# Mutating an antibody Fv against a mycolyltransferase

The target is a mycolyltransferase from Mycobacteriaceae: MLSGAPTTVSAPGVGEVTLDGATAEAYQKAGGEAALGAPTAQPQQIGDGTAVAFTNGTIYSSPSTGAHVVRGEILRAYLAAGGPTGELGFPTGEQTESGGGPTVSGGGWTSPFQNGTVSWVNKGNGVFGATVSAK

The starting Fv, with VH and VL each numbered sequentially: VH: QVQLQQPGAELVKPGASVKLSCKASGYSITFSVSNWVKQRPGQGLEWIGNIVIVLREIHYNEKFKNKATLTVDTSSSTAYMQLSSLTSDDSAVYYCANRDGSIIYWGQGTLVTVSA VL: DIVMTQAAPSVPVTPGESVSISCRSSKSLSPSSIITLRYWFLQRPGQSPQLLIYRVSNRASGVPDRFSGSGSGTAFTLRISRVEAEDVGVYYCLQDEDGIYTFGAGTKLELK

Folding the sequences together gives this model.
Amino acid sequence: MLSGAPTTVSAPGVGEVTLDGATAEAYQKAGGEAALGAPTAQPQQIGDGTAVAFTNGTIYSSPSTGAHVVRGEILRAYLAAGGPTGELGFPTGEQTESGGGPTVSGGGWTSPFQNGTVSWVNKGNGVFGATVSAK
Amino acid sequence: QVQLQQPGAELVKPGASVKLSCKASGYSITFSVSNWVKQRPGQGLEWIGNIVIVLREIHYNEKFKNKATLTVDTSSSTAYMQLSSLTSDDSAVYYCANRDGSIIYWGQGTLVTVSA
Amino acid sequence: DIVMTQAAPSVPVTPGESVSISCRSSKSLSPSSIITLRYWFLQRPGQSPQLLIYRVSNRASGVPDRFSGSGSGTAFTLRISRVEAEDVGVYYCLQDEDGIYTFGAGTKLELK
């Protein structure tokens, strides 16, 4: 089974953006423009992979990990930790709920990376915090 | 190699505005954090503010939020800072200081002189 | 309203001495803080600041191993083993808390 073909998307203020097959597949799986919005810049080479910023998230792709979405407060913490060229490396999967979910103290969301995780955790009283756990 | 290029000097009159530039090469400005820093002669470093383009956020030091306006043009890889209503207190060197990954890179600074 | 305090504005040294420069935040880390990052820079006369240490203890590329960083809580420290003449200049700490930068006032390292 072959990966999807490259896809071109028209983005306001950016022009036409060509997504490689892995990125295009991840974009559609995440819900496409309705979920992630349009690209906000042209694709960028970072390390041995690529990154494409969208209105509501970023897709990071590398040959060893495939393409995955990072979004929300986890994206903020990931960027602060240095992104793909930092200690964590590229994402290896999608954000999932953890610890009973975001409405439970100790619960929230977690995203996996080559060398660790980033979590956005409810600390109680509606206060959330990020945890970066490197392997 | 990363380079942040700034004009060396700007001479401006009191009451005017100036727009300073910082052209980046060697990294993706889109995925970086573009900071601006002020240094008066013989004085320390003061953070003015930054732009986090991926998150579409602009942060200002409260001291400068009515003085400085930050923008970035991703197509030209250039960060800008406009300083308004200039006075002699605005005479300083202004650096761009951009974080790519965990590393902060500095431009050589622009000397702004406010003189009648 | 965080203030970063560097204890000494100036430190005279003789080459070969070891010195420590400290930086202290006026507040403990915010419970809602996503990420706090801590840096050290050297500014030699007439030059832009140069990154020495990032994320508290990591040396930037090209920085000699006589420079080291450490710290926890509200305090972090730059240590210089066997100071050399080329190490003179002003040392600044920086804290980045959720995109908000606060510099220390600087510590000038001077030869006796």

All structures and effects on binding described here are computed, not measured.

1. VH F31 lies against target Q44, I46, A51, A53, T58 and Y60, mostly strand residues, and VH E57 forms a salt bridge with target R76. What follows from F to L at position 31 and E to K at position 57? Predicted affinity falls sharply, and the starting Fv remains the working design. No reliable pose emerges. Leucine may cover the strands less fully, and lysine may repel R76, but their effects cannot be separated.

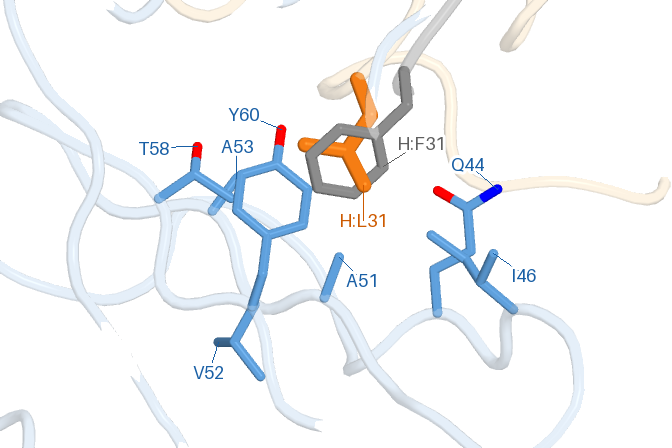
F to L at VH position 31 near target Q44, T58 and Y60, with the old side chain gray, the new one orange and target residues blue. Here and below, any dashes link polar atoms that lie close in one sampled model; the text goes by what most predictions agree on, which may be fewer bonds.

2. VH L55 rests on target helix residues L75, R76 and L79, while VL S32 grazes target V127 and F128. How do L to W at VH position 55 and S to R at VL position 32 fare? The mutant ranks about the same and is not kept. Tryptophan holds R76 and L79 but loses L75. The new arginine pairs with target E73 yet sits near the positive R76, which gains a salt bridge to VL D98 and loses contact with VL I34. Gains and losses plausibly cancel.

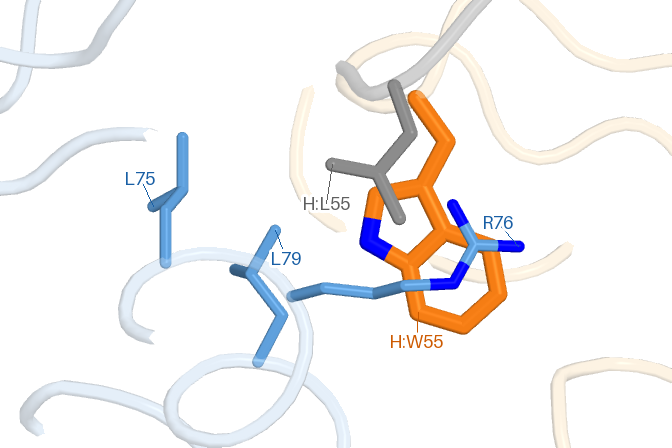
L to W at VH position 55, beside target L75, R76 and L79.

3. VH S28 touches and hydrogen-bonds to target Q44, and VH L55 meets the target helix. What comes of S to E at position 28 with L to Y at position 55? The pair is computed to be strongly unfavorable and is dropped. There is no trustworthy pose to explain why. Since the tryptophan mutant tolerates a large ring at 55, bulk alone seems an unlikely cause.

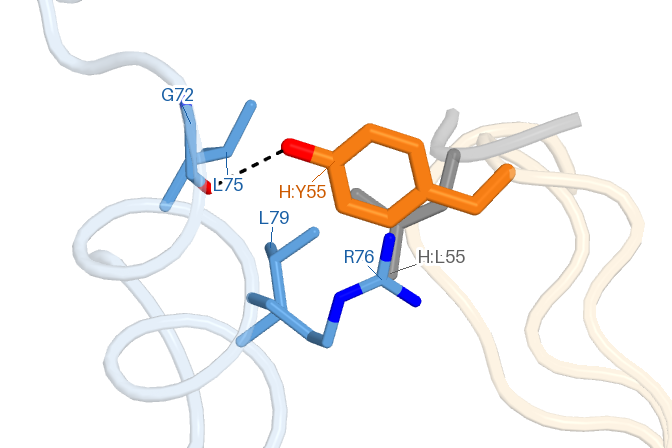
L to Y at VH position 55, with target G72, L75, R76 and L79.

4. VH R99 hydrogen-bonds to the backbone of target L79, a residue VH L55 also touches. What happens with L to D at position 55 and R to E at position 99? The mutant ranks far worse and is discarded. It cannot be placed confidently on the target. Aspartate probably suits the nearby target leucines poorly, and glutamate cannot donate a hydrogen bond as arginine does. Either could be responsible.

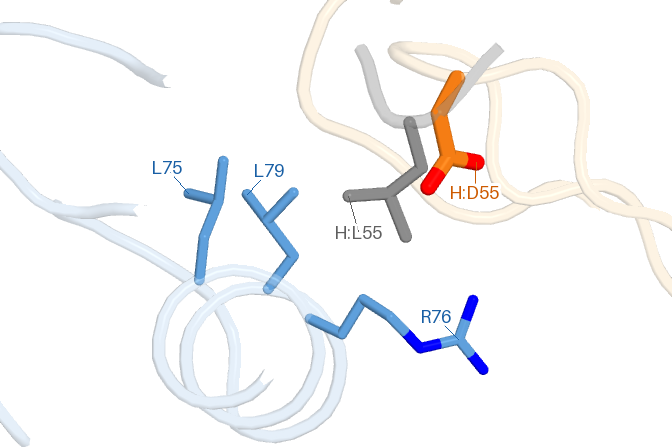
L to D at VH position 55, near target L75, R76 and L79.

5. VH G101 lightly brushes target loop residues G82 and T85, as VL S32 does target V127 and F128. What is the effect of G to D at VH position 101 and S to N at VL position 32? They are expected to hurt greatly, so the working design stands. The pose becomes uncertain. One possibility is that aspartate crowds the loop, though the asparagine may contribute.

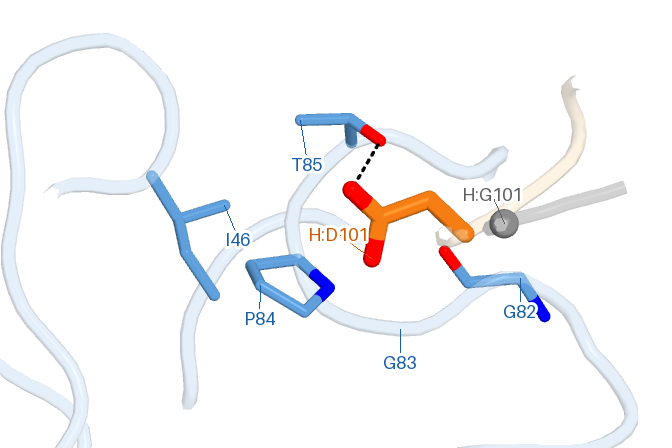
G to D at VH position 101, near target I46 and G82 through T85.

6. VH F31 covers the target strands, and VH V54 contacts target L79. Where do F to Y at position 31 and V to H at position 54 lead? Predicted affinity falls steeply, and neither is retained. No dependable pose is found. Both mutations bring polar groups into largely nonpolar contacts, where burying them may be costly.

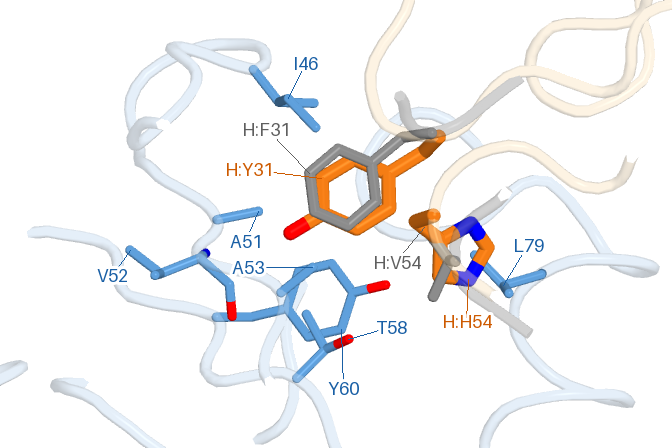
F to Y at VH position 31 and V to H at VH position 54, laid onto the working design's pose near target A51, T58, Y60 and L79.

7. VL L37, in CDR-L1, only just reaches target A80. What does L to R at position 37 do? Predicted affinity rises, and this mutant becomes the working design. Arginine hydrogen-bonds to the backbone of target A80 and A81 and lies against A81, while VH F31 picks up target V52. Backbone carbonyls are often exposed at the end of a helix, so a long hydrogen-bond donor plausibly helps in this setting.

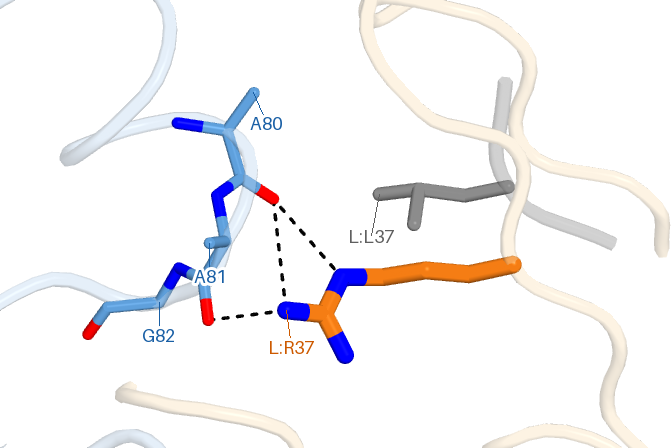
L to R at VL position 37, beside target A80, A81 and G82.

8. VH V54 touches target L79, and VH S102 skims target A81 and G86. How does V to L at position 54 with S to L at position 102 compare? The mutant ranks better, and both mutations are carried forward. VH L54 reaches target L75 as well as L79, and VH L102 settles against G86. The added nonpolar contact probably outweighs the packing lost by VH S28 and T30 on target Q44 and by VH F31 on target V52. Neither leucine can be credited alone.

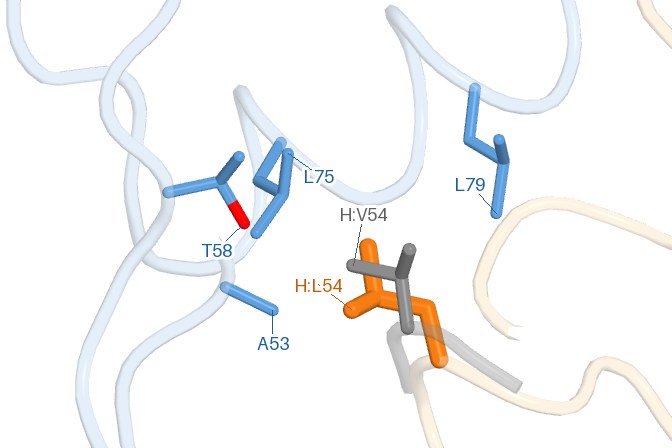
V to L at VH position 54, among target A53, T58, L75 and L79.

9. In the working design, VL R37 hydrogen-bonds to the backbone of target A80. What results from R to K at position 37? Predicted affinity is essentially level, and arginine stays. Lysine makes the same bond, suggesting that either long, positive side chain can serve.

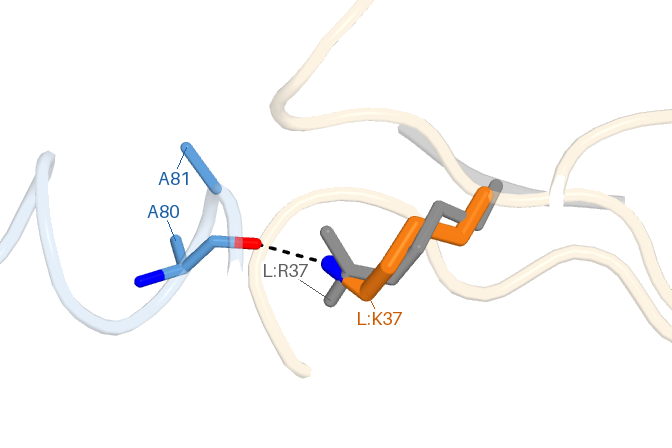
R to K at VL position 37, with target A80 and A81.

10. VL I35 sits on target A80 and A81, and VL R37 bonds to the A80 backbone. What if I to F at position 35 accompanies R to K at position 37? The pair is computed to be roughly neutral and is set aside. Lysine preserves the bond, while phenylalanine keeps A80 and trades A81 for target A77, A130 and V132. The contacts do not explain why this wider reach brings no gain.

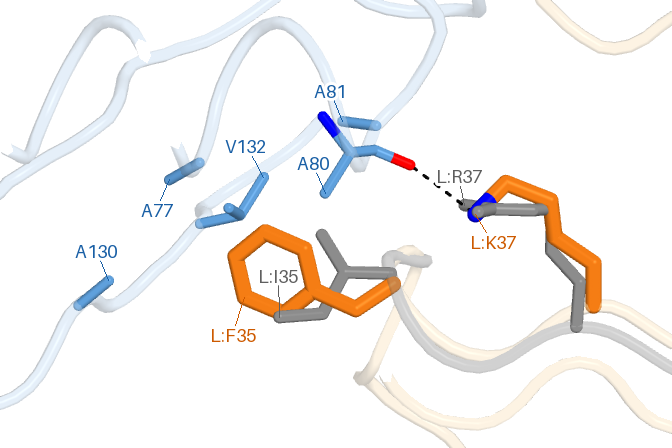
I to F at VL position 35 and R to K at VL position 37, near target A77, A80, A81, A130 and V132.

11. VH G101 makes only glancing contact with target G82 and T85. How does G to Q at position 101 turn out? It is computed to be unfavorable, so glycine remains. Glutamine does gain packing against target I46, G82 and T85. Taken with the aspartate mutant, this suggests that CDR-H3 needs glycine's backbone freedom here, or that a polar side chain is costly to bury.

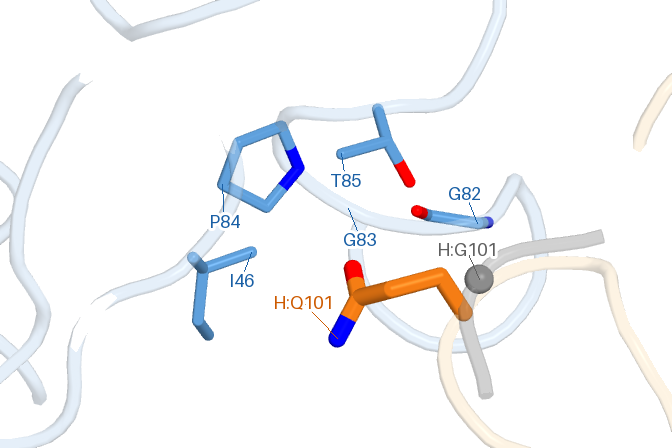
G to Q at VH position 101, near target I46, G82 and T85.

12. Neither VH S34 nor VL G99 has a lasting contact with the target. What do S to A at VH position 34 and G to F at VL position 99 bring? They are expected to help, and both join the working design. Alanine still makes no steady contact, but phenylalanine lies across target R76, L79 and A80. Covering this helix face is the likelier source of the gain, although an indirect effect of the alanine cannot be excluded.

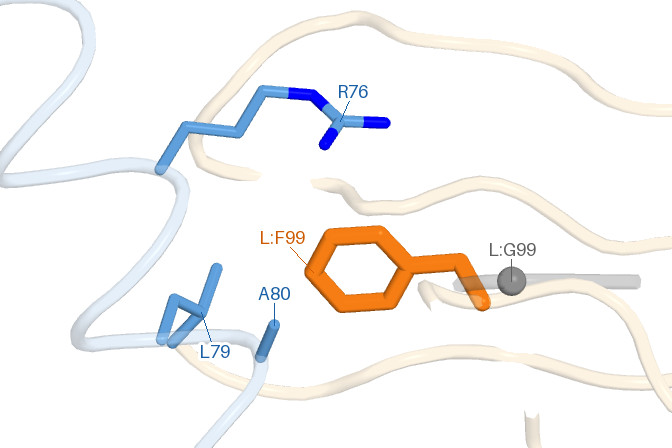
G to F at VL position 99, beside target R76, L79 and A80.

13. VH S28 now scarcely meets target Q44, while VH L54 contacts target L75 and L79. What is the result of S to Y at position 28 and L to T at position 54? The mutant ranks worse and is not adopted. Tyrosine leans on Q44, and VH R56 gains a hydrogen bond to the backbone of target T55, but threonine keeps only L79. A shorter, more polar residue at 54 may be the cause, though this pair does not isolate it.

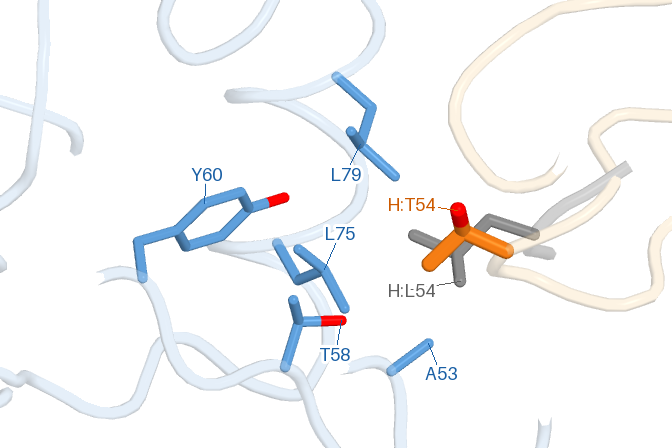
L to T at VH position 54, among target A53, T58, Y60, L75 and L79.

14. VL I35 now touches target A80, and VL R37 rests on target A81 and bonds to its backbone. What follows from I to T at position 35 and R to L at position 37? Predicted affinity hardly moves, and the working design is unchanged. Threonine contacts A80 and A81, while leucine loses the bond and only grazes A80. Given arginine's earlier benefit, either threonine compensates or the bond matters less in the present interface.

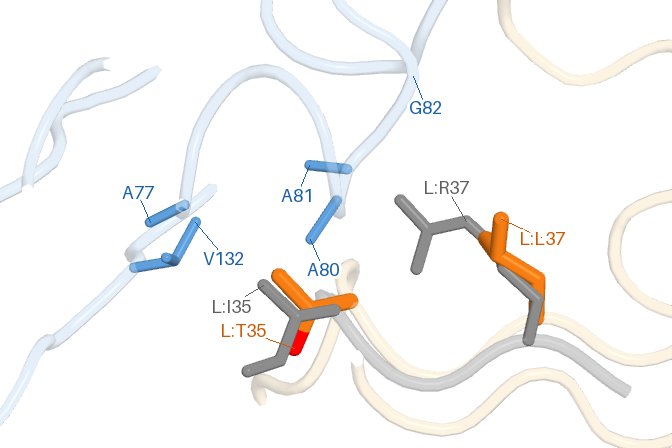
I to T at VL position 35 and R to L at VL position 37, near target A77, A80, A81 and G82.

15. VH S28 is marginally in touch with target Q44, and VH L55 lies on target R76 and L79. How do S to M at position 28 and L to M at position 55 perform? The mutant ranks level with the working design and is not kept. VH M28 contacts target Q42 and Q44, and VH M55 contacts target L75 and R76, but positions 54 and 55 both lose L79. Packing seems to be redistributed without a net gain.

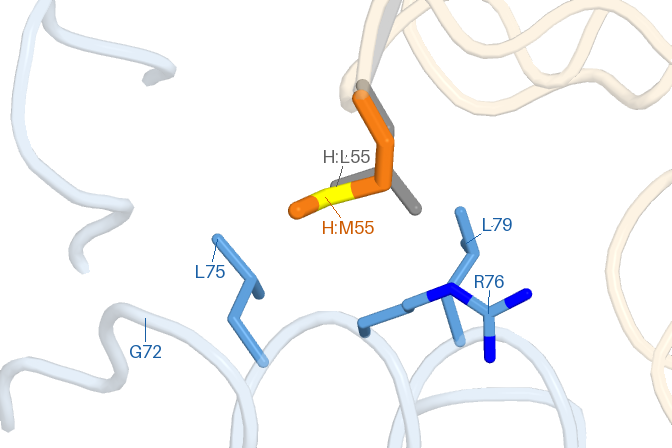
L to M at VH position 55, with target G72, L75, R76 and L79.

The best design overall is mutant 12, which ranks far better than the start and has a confidently predicted interface. Its VH carries S to A at position 34, V to L at position 54 and S to L at position 102. Its VL carries L to R at position 37 and G to F at position 99.

Its sequence is: VH: QVQLQQPGAELVKPGASVKLSCKASGYSITFSVANWVKQRPGQGLEWIGNIVILLREIHYNEKFKNKATLTVDTSSSTAYMQLSSLTSDDSAVYYCANRDGLIIYWGQGTLVTVSA VL: DIVMTQAAPSVPVTPGESVSISCRSSKSLSPSSIITRRYWFLQRPGQSPQLLIYRVSNRASGVPDRFSGSGSGTAFTLRISRVEAEDVGVYYCLQDEDFIYTFGAGTKLELK

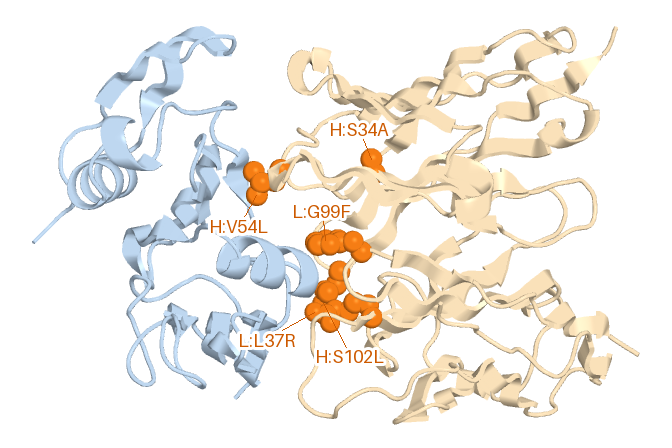
The whole final complex, with the target pale blue, the binder pale orange and side chains that differ from the start as orange spheres.

The predictions favor a binder that covers the target helix from L75 to A81 with nonpolar side chains: leucines at VH 54 and 55 and phenylalanine at VL 99. Around them, VH F31 covers the target strands, VH L102 meets target G82 and G86, and VL I34 contacts target A81, L88 and V132. Several of these residues arrive in pairs or are never varied, so their individual worth is inferred.

Charged residues complete the modelled interface. VH E57 and VL D98 pair with target R76, and VL R55 pairs with target E87. VH R99 and VL R37 donate hydrogen bonds to the target backbone from L79 to A81. Lysine serves equally at VL 37, and VL 35 and VH 55 accept some substitutions without gain.

The predictions favor keeping glycine at VH 101. On the less direct evidence of paired mutations, they also favor retaining VH F31 and avoiding polar residues at VH 54, aspartate or tyrosine at VH 55, glutamate or tyrosine at VH 28, and charge reversals at VH 57 and 99.